Interviewer: The target is a DUF2383 domain-containing protein from Chitinophaga, and the binder is a small designed protein. Every structure and every effect we discuss is computed by a model; none has been measured.

Target sequence: MQLNEKLLEALSDLVRINQDRVDGYKKAIELTEDTDLKALFQRMADESHTYIDQLNNVLLDGGGDVAQGSSVYGKLYRTWMNVKATFSGRDRQVLLSSCEYAEDATQRSYEEVLRSSTPMPYSVRELIANQKGALRGSHETVRTYRDLEKIPH

Starting binder sequence: SRELEEFKRRLRGILADPSLSATQKMLEAAKTFYNFFIAAVDKLKEARGSGDAARARYYERLLDELAEENVATFPEIKRQRERQ

Predicted starting complex, target first:
Amino acid sequence: MQLNEKLLEALSDLVRINQDRVDGYKKAIELTEDTDLKALFQRMADESHTYIDQLNNVLLDGGGDVAQGSSVYGKLYRTWMNVKATFSGRDRQVLLSSCEYAEDATQRSYEEVLRSSTPMPYSVRELIANQKGALRGSHETVRTYRDLEKIPH
Amino acid sequence: SRELEEFKRRLRGILADPSLSATQKMLEAAKTFYNFFIAAVDKLKEARGSGDAARARYYERLLDELAEENVATFPEIKRQRERQ
């Protein structure tokens, strides 16, 4: 069944933000020496990889193609990759704060799609809503790790 | 643009603040950038929704300029940390 062009573009944007998320966490894994953060970031990247596959299946089945380019939030992610590259992973506080802002941008991207007036099959809406819900849980986990850095001794 | 000049002013204030460590300067710069970036994204969406192509191009350019200015801040923060 062919999806309308506005929906195809919205789905492509979600692929793009998830690709940015994978790239960001893979870089963060390289920069940190902390085993707990490497494990956390790997789970985050794996999550987005799954969503990319799911969204691409919907795109291809709907008459679209694999997404190219960057989301409107792409410059945010690229800026934070440059921060990570400039400073080693020695500062957990800066690294986790950057991840939390990126997670907030991811939530905004999903909310925009779900609030859109473009016609959407129920199964596609359900997929997007389920991904957003799981990503909200991931966002809260990153926030919790960040907030543990603020606890004084 | 007005937004870009205000952003630059805020960044200069952060860099010049002797009470902030390099880590604190990075955190404050990231917070400032995120707030300005998200505000510009919201304005871009409004312009696109109303069909105002000129405003959309203005905010697209502003997003680029904010990102470039933010990235340019990090070498100075690093230099300040190395002097400590």

The first change is Leu63→Phe, in the binder's helix 3. What does the old residue do, and what follows?

Designer: The binder's Leu63 sits at the margin of the interface, only grazing the target's Val72 and Lys75. Against the reference, meaning the best design so far, predicted binding is weaker. Phe63 does reach the target, packing against Lys75 and Leu76. Elsewhere, though, the binder's Ile38 loses its packing on the target's Tyr73, and the binder's Asp42 loses its salt bridge with the target's Arg108. Perhaps the bulkier ring fits only at the expense of these neighbours. The starting design remains the reference.

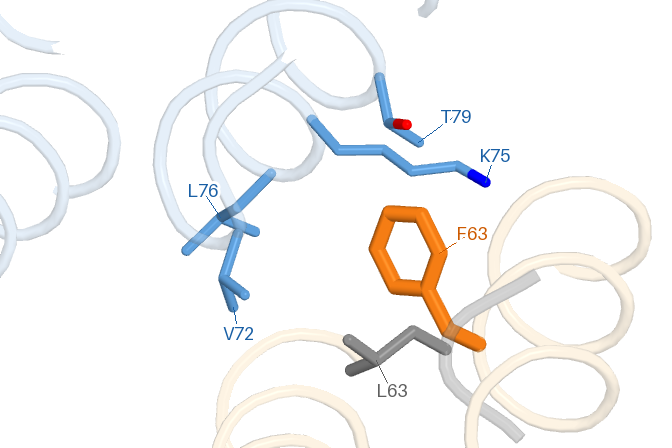
Close-up of Leu63→Phe, with the old side chain in gray, the new one in orange and the target's Val72, Lys75, Leu76 and Thr79 in blue. Each close-up shows one of several predicted models, with close polar atoms joined by dashes; only those that persist from model to model count as bonds in the text.

Interviewer: Next come two changes together, Phe37→Arg + Val71→Pro. Where are these residues?

Designer: Phe37 is in the binder's helix 2 and packs on the target's Tyr73, Lys75 and Leu76. Val71 is in helix 3 and packs on the target's Thr79. The pair is predicted to destabilize the complex badly. The model can't place this variant reliably, so there are no new contacts to describe. A likely reason is that arginine puts a charge where a greasy ring was, while proline tends to disrupt a helix. Which change does more harm can't be told from the pair. The reference is unchanged.

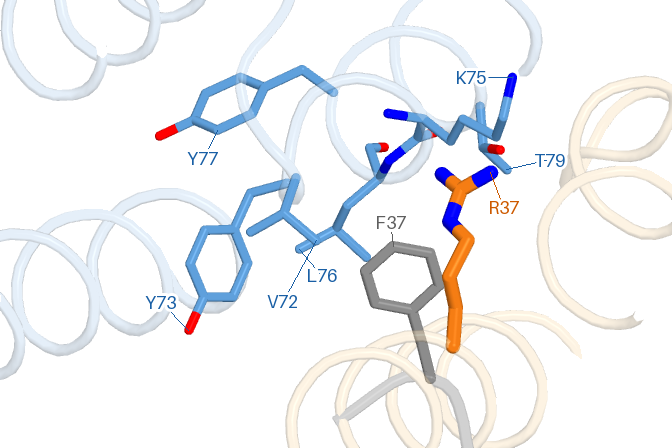
Close-up of Phe37→Arg, laid onto the earlier design's pose, with the target's Val72, Tyr73, Lys75, Leu76, Tyr77 and Thr79.

Interviewer: Another pair, Asp42→Phe + Asp64→Tyr. Both remove an acid. What are those acids doing?

Designer: Each faces a positive charge on the target. Asp42, in helix 2, forms a salt bridge with Arg108; Asp64, in helix 3, packs on Lys75 and forms a salt bridge with it. With both replaced by aromatics, predicted binding is much weaker, and again the variant has no dependable pose. The probable cause is that two basic target residues lose their acidic partners, though the share owed to each change is unknown. Neither is kept.

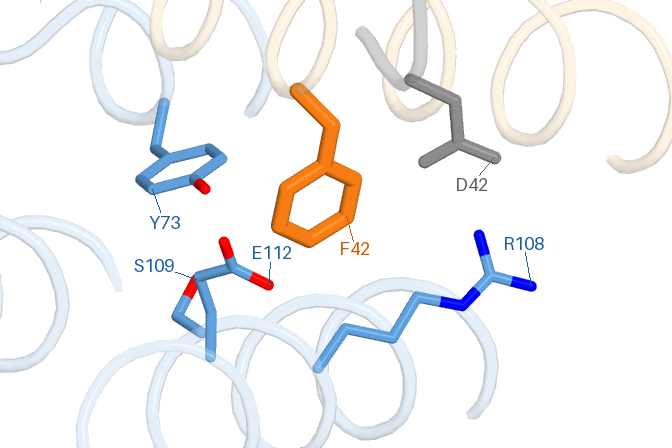
Close-up of Asp42→Phe, with the target's Tyr73, Arg108, Ser109 and Glu112.

Interviewer: Now a single change in helix 2, Leu27→Lys.

Designer: The binder's Leu27 packs on the target's Gln93 and Val94. Replacing it with lysine is predicted to destabilize the complex severely, and the model offers no trustworthy position for the new side chain. Since only this residue changes, the loss can be put down to it. My inference is that a charged side chain is a poor substitute for a greasy one beside Val94. The starting design still stands.

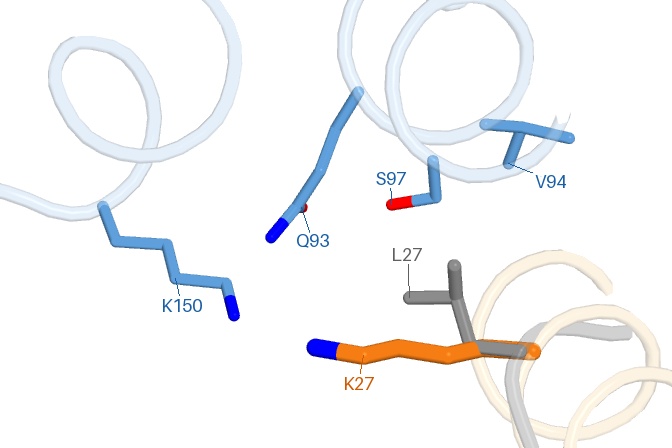
Close-up of Leu27→Lys, with the target's Gln93, Val94, Ser97 and Lys150.

Interviewer: Back to position 63, this time with Leu63→Glu. The old leucine only grazes Val72 and Lys75, you said.

Designer: Yes, and here the predicted effect is negligible: binding comes out about the same. Glu63 only brushes the target's Val72. The leucine contributes little direct contact, so there is probably little to lose by replacing it with something that doesn't crowd its surroundings. With no gain, the change isn't carried forward.

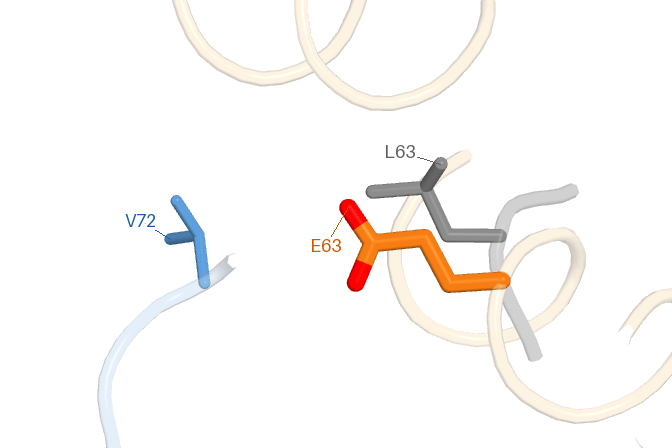
Close-up of Leu63→Glu, with the target's Val72.

Interviewer: Ala30→Leu is next, in the middle of helix 2. What does the alanine touch?

Designer: Very little; it just reaches the target's Tyr101. With leucine there, predicted binding is stronger. Leu30 packs on the target's Trp80, Ser98 and Tyr101, and the binder's Pro75 also gains packing on the target's Thr86. The likely reason is size: a larger greasy side chain covers target surface, including two aromatic residues, that alanine is too short to cover. Leu30 is kept, and this design becomes the reference.

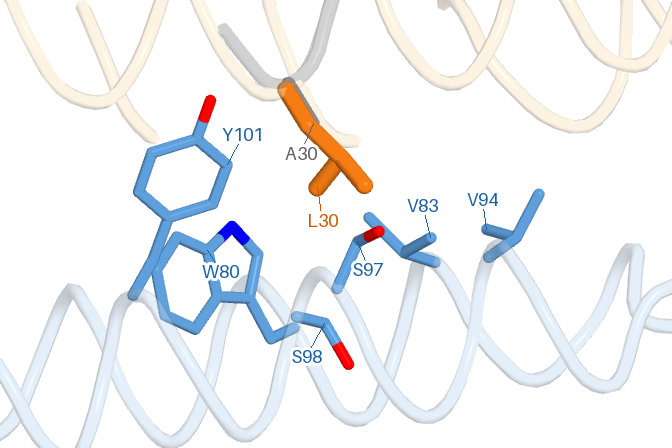
Close-up of Ala30→Leu, with the target's Trp80, Val83, Val94, Ser97, Ser98 and Tyr101.

Interviewer: With Leu30 in place, two methionines are tried: Tyr34→Met + Asn70→Met.

Designer: Tyr34, in helix 2, is a busy residue. It packs on the target's Leu76, Trp80, Tyr101 and Asp104, and it hydrogen-bonds to Asp104 and to the backbone of Ala105. Asn70, in helix 3, packs on the target's Thr79. Predicted binding turns out far weaker. Met34 keeps all the packing but neither hydrogen bond, and Met70 still packs on Thr79. Leu30 loses Ser98 and Pro75 loses Thr86, while the binder's Arg81 gains packing on Phe87. The missing hydrogen bonds are the likeliest explanation, but the pair doesn't isolate position 34. The reference stays.

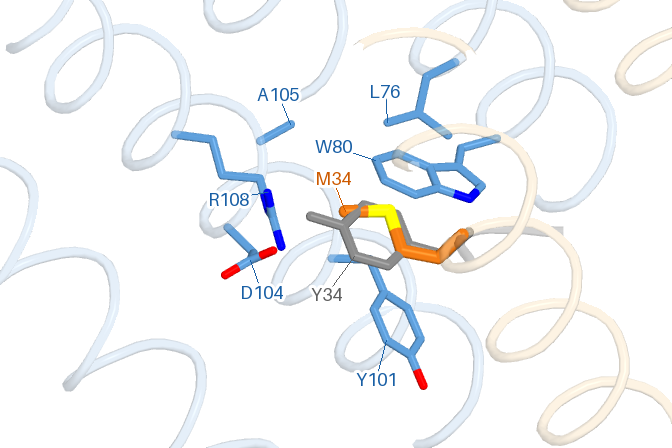
Close-up of Tyr34→Met, with the target's Leu76, Trp80, Tyr101, Asp104, Ala105 and Arg108.

Interviewer: Then Pro75→Glu, in helix 3.

Designer: In the reference, the binder's Pro75 packs on the target's Thr86. The glutamate is predicted to stabilize the complex. Oddly, Glu75 itself touches Thr86 less than proline did, and the only gain is packing between the binder's Leu63 and the target's Lys75. These contacts don't really explain the improvement. Glu75 joins Leu30 in the reference.

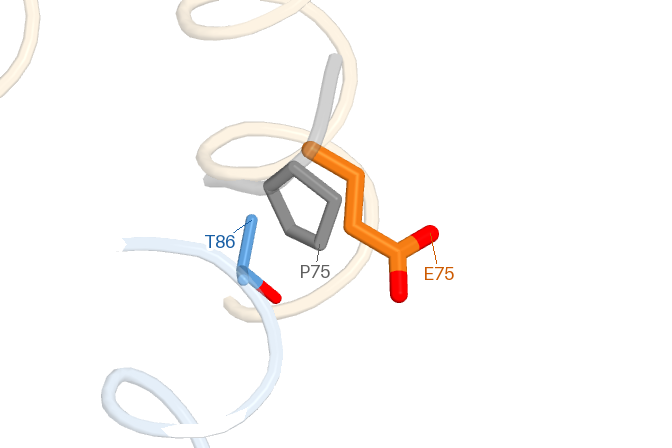
Close-up of Pro75→Glu, with the target's Thr86.

Interviewer: Next, one end of helix 2 takes two changes, Thr23→Glu + Leu27→Gly.

Designer: Thr23 hydrogen-bonds to the target's Asp91, and Leu27 packs on the target's Gln93 and Val94. The double change is predicted to destabilize the complex strongly. Glu23 places a negative charge near Asp91, which is also negative, and Gly27 has no steady contact with the target. Leu30 and Phe33 pick up packing on Trp80, but that doesn't rescue the design. Repulsion at 23 and lost packing at 27 probably both matter, in proportions the pair can't reveal. Nothing is carried forward.

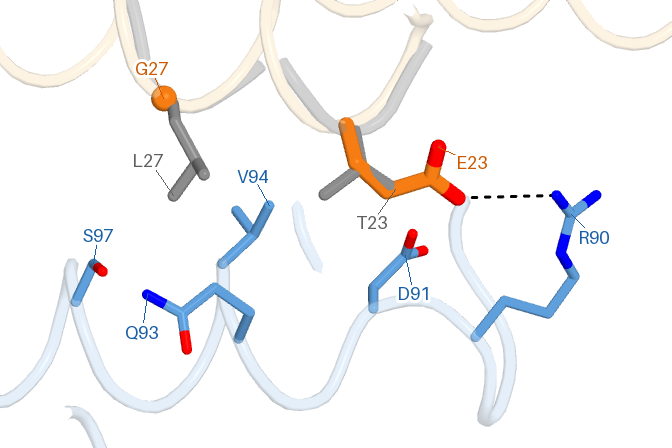
Close-up of Thr23→Glu + Leu27→Gly, with the target's Arg90, Asp91, Gln93, Val94 and Ser97.

Interviewer: A subtle one: Ile38→Val, also in helix 2.

Designer: Ile38 packs on the target's Tyr73 and Arg108. Trimming it to valine leaves predicted binding essentially level. Val38 still packs on Arg108 but no longer on Tyr73, and the binder's Lys45 loses its hydrogen bond to Tyr73. Valine is only slightly smaller and just as greasy, which may be why the swap is tolerated. The isoleucine stays in the reference.

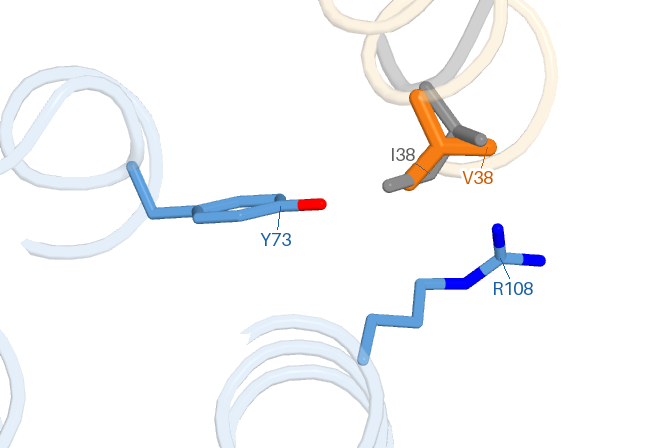
Close-up of Ile38→Val, with the target's Tyr73 and Arg108.

Interviewer: The same position turns acidic in Ile38→Asp + Val71→Ser. Could an acid pair with Arg108?

Designer: It could, so the old contacts are worth recalling: Ile38 packs on Tyr73 and Arg108, while Val71, in helix 3, packs on the target's Asn82. Predicted binding is much weaker for this pair. Asp38 does form a salt bridge with Arg108, yet its packing is gone, and Ser71 merely skims Val83. Tyr34 gains a hydrogen bond to Arg108 but loses the one to the backbone of Ala105, and Lys45 no longer packs on Glu112. Both changes swap a greasy side chain for a smaller polar one, a plausible common cause, though their effects can't be separated. The reference holds.

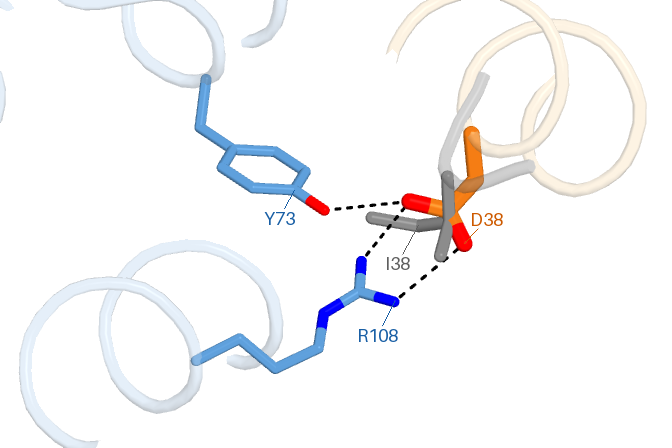
Close-up of Ile38→Asp, with the target's Tyr73 and Arg108.

Interviewer: Now Phe33→Met + Asn70→Phe, one change in each of the two helices.

Designer: In the reference, Phe33 packs on the target's Leu76 and Thr79, and Asn70 only skims Thr79. Together the changes are predicted to stabilize the complex. Met33 packs on Trp80, and Phe70 packs on Thr79, Trp80 and Val83. Leu30 also packs on Trp80, and the binder's Phe74 gains Val94, though Thr23 loses its hydrogen bond to Asp91. More greasy surface gathered around Trp80 is the likely benefit, but neither change was tested alone. Both are kept, alongside Leu30 and Glu75.

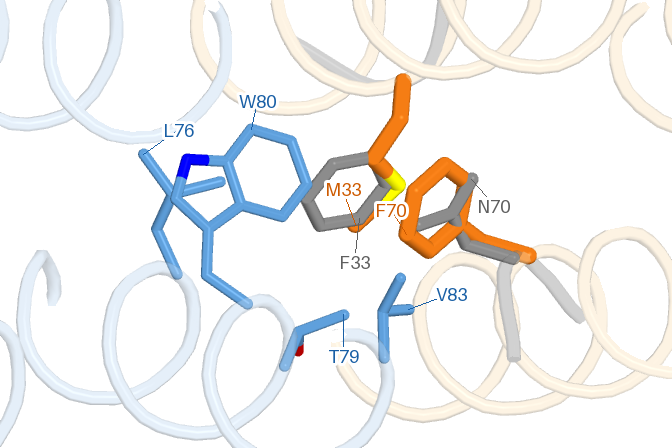
Close-up of Phe33→Met + Asn70→Phe, with the target's Leu76, Thr79, Trp80 and Val83.

Interviewer: Position 34 returns, alone this time: Tyr34→Lys.

Designer: Tyr34 packs on Leu76, Tyr101 and Asp104, and hydrogen-bonds to Asp104 and the backbone of Ala105. With lysine, the complex is predicted to be destabilized by a wide margin. Lys34 packs only on Tyr101. Met33 trades Trp80 for Leu76, Lys45 loses its hydrogen bond to Tyr73, and Phe74 loses Phe87. Lysine brings a positive charge near Asp104, but that evidently doesn't replace the tyrosine's combined packing and hydrogen bonding. The tyrosine stays.

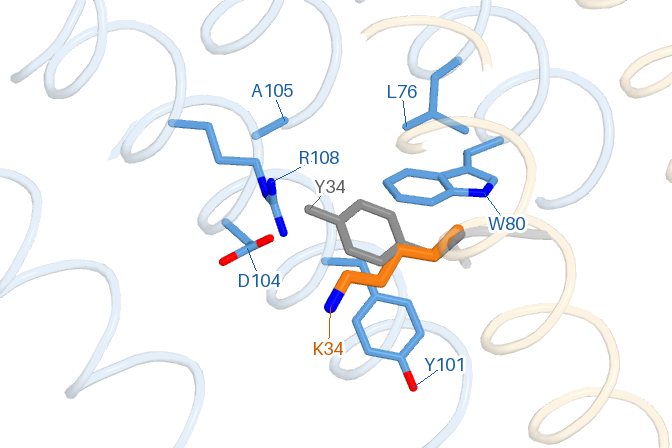
Close-up of Tyr34→Lys, with the target's Leu76, Trp80, Tyr101, Asp104, Ala105 and Arg108.

Interviewer: And position 38 on its own with a longer acid, Ile38→Glu?

Designer: The isoleucine's partners are again Tyr73 and Arg108. Predicted binding is weaker with glutamate. Glu38 packs on Arg108 and forms a salt bridge with it, but it also lies close to the target's Asp104, another negative charge. Thr23, Lys31 and Met33 gain contacts with Asp91, Tyr101 and Leu76 respectively; Lys45 loses its hydrogen bond to Tyr73, and Leu63 its packing on Lys75. The salt bridge probably can't make up for the lost greasy contact with Tyr73 and the repulsion near Asp104. The change is dropped.

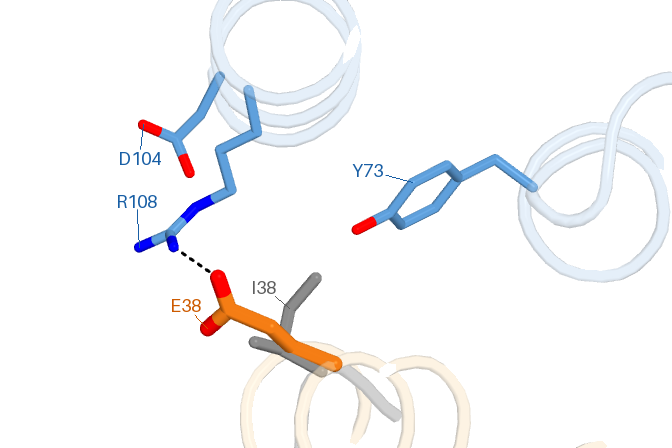
Close-up of Ile38→Glu, with the target's Tyr73, Asp104 and Arg108.

Interviewer: Next, Thr23→Tyr + Ala67→His, in helices 2 and 3.

Designer: Thr23 now only grazes the target's Asp91, Gln93 and Val94, while Ala67 packs on Thr79. Despite larger side chains at both sites, this design is predicted to bind less well. Tyr23 packs on Gln93 and Val94, and His67 packs on Thr79 and hydrogen-bonds to it. The one listed loss is Phe74's packing on Val94. The contacts mostly improve, so they don't account for the result. The reference is unaltered.

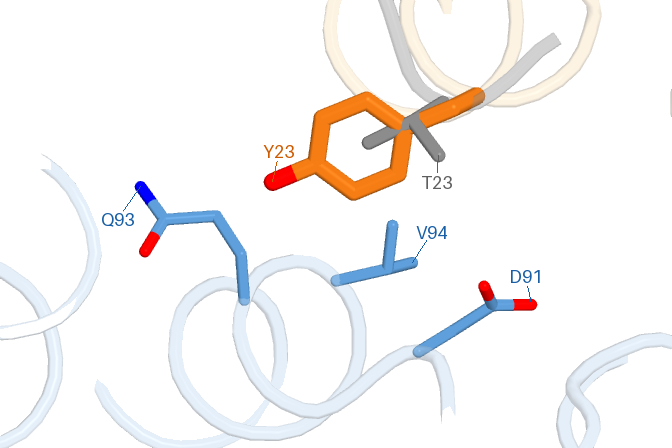
Close-up of Thr23→Tyr, with the target's Asp91, Gln93 and Val94.

Interviewer: A conservative change in helix 2: Lys31→Arg.

Designer: Lys31 just reaches the target's Tyr101. There is no real shift in predicted binding. Arg31 touches Tyr101 just as lightly, and the positive charge is preserved, so little has changed. Lysine remains.

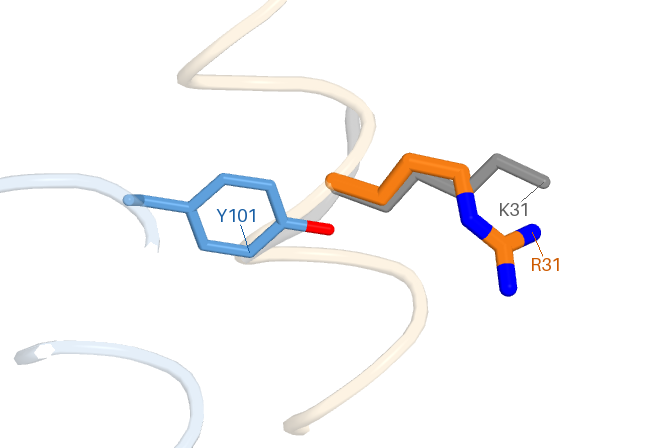
Close-up of Lys31→Arg, with the target's Tyr101.

Interviewer: In helix 3, Phe74→Met.

Designer: Phe74 packs on the target's Val83, Phe87 and Val94. Swapping it for methionine is predicted to be neutral. Met74 keeps Val83 and Phe87 but gives up Val94, while Thr23 regains its hydrogen bond to Asp91. Methionine is also large and greasy, which probably preserves most of the packing. The phenylalanine stays in the reference.

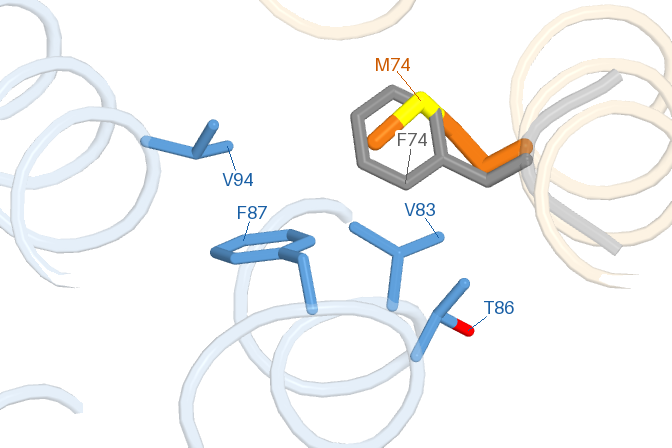
Close-up of Phe74→Met, with the target's Val83, Thr86, Phe87 and Val94.

Interviewer: And Lys45→Ile, towards the far end of helix 2?

Designer: Lys45 hydrogen-bonds to the target's Tyr73, and it packs on Glu112 and forms a salt bridge with it. Even so, predicted binding barely moves. Ile45 loses both polar interactions but packs on Tyr73 and Glu112. The new greasy contact with Tyr73 may offset what is lost. The lysine is retained.

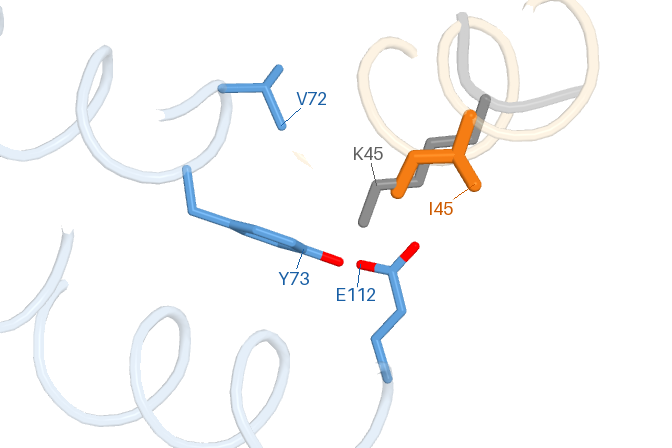
Close-up of Lys45→Ile, with the target's Val72, Tyr73 and Glu112.

Interviewer: Where does that leave the best design?

Designer: It carries Ala30→Leu, Phe33→Met, Asn70→Phe and Pro75→Glu, and its predicted binding is far stronger than the starting design's.

Final binder sequence: SRELEEFKRRLRGILADPSLSATQKMLEALKTMYNFFIAAVDKLKEARGSGDAARARYYERLLDELAEEFVATFEEIKRQRERQ

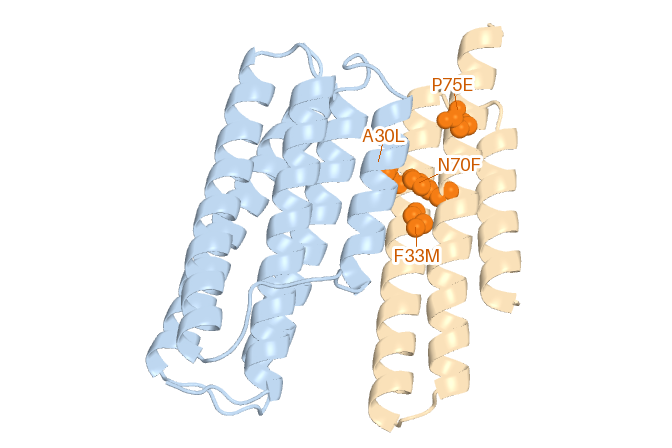
The whole final complex, with the target in pale blue, the binder in pale orange and the side chains that differ from the start as orange spheres.

Interviewer: So what does this target want from a binder?

Designer: The predictions favor two helices that lay greasy side chains over the target's Leu76, Trp80, Val83, Phe87, Val94 and Tyr101, with polar groups placed at specific spots.

Tyr34 is the clearest requirement. Lysine alone fails badly there, and methionine, tested with another change, fails too even though it keeps the packing. The position seems to need both an aromatic ring and hydrogen bonding to Asp104 and Ala105. Leu27 should stay greasy: lysine alone is very costly, and glycine fares no better, though in a pair. At 38, isoleucine or valine suits; acids do worse even when they bridge to Arg108. At 30, leucine is favored over alanine.

Around Trp80, Met33 and Phe70 work as a pair, with their separate merits unknown. Phe37 probably needs to stay greasy, and Asp42 and Asp64 probably matter as partners for Arg108 and Lys75, but those cases rest on paired changes. Glu75 helps for reasons the contacts don't show.

Some places are forgiving: 31 accepts arginine, 74 methionine and 45 isoleucine. Position 63 accepts glutamate but not the bulkier phenylalanine.

What to avoid is charge in place of greasy contact, probably a negative charge beside Asp91, and proline within helix 3. Nor should a new contact be taken as proof of improvement: several designs here gain contacts and are still predicted to bind less well.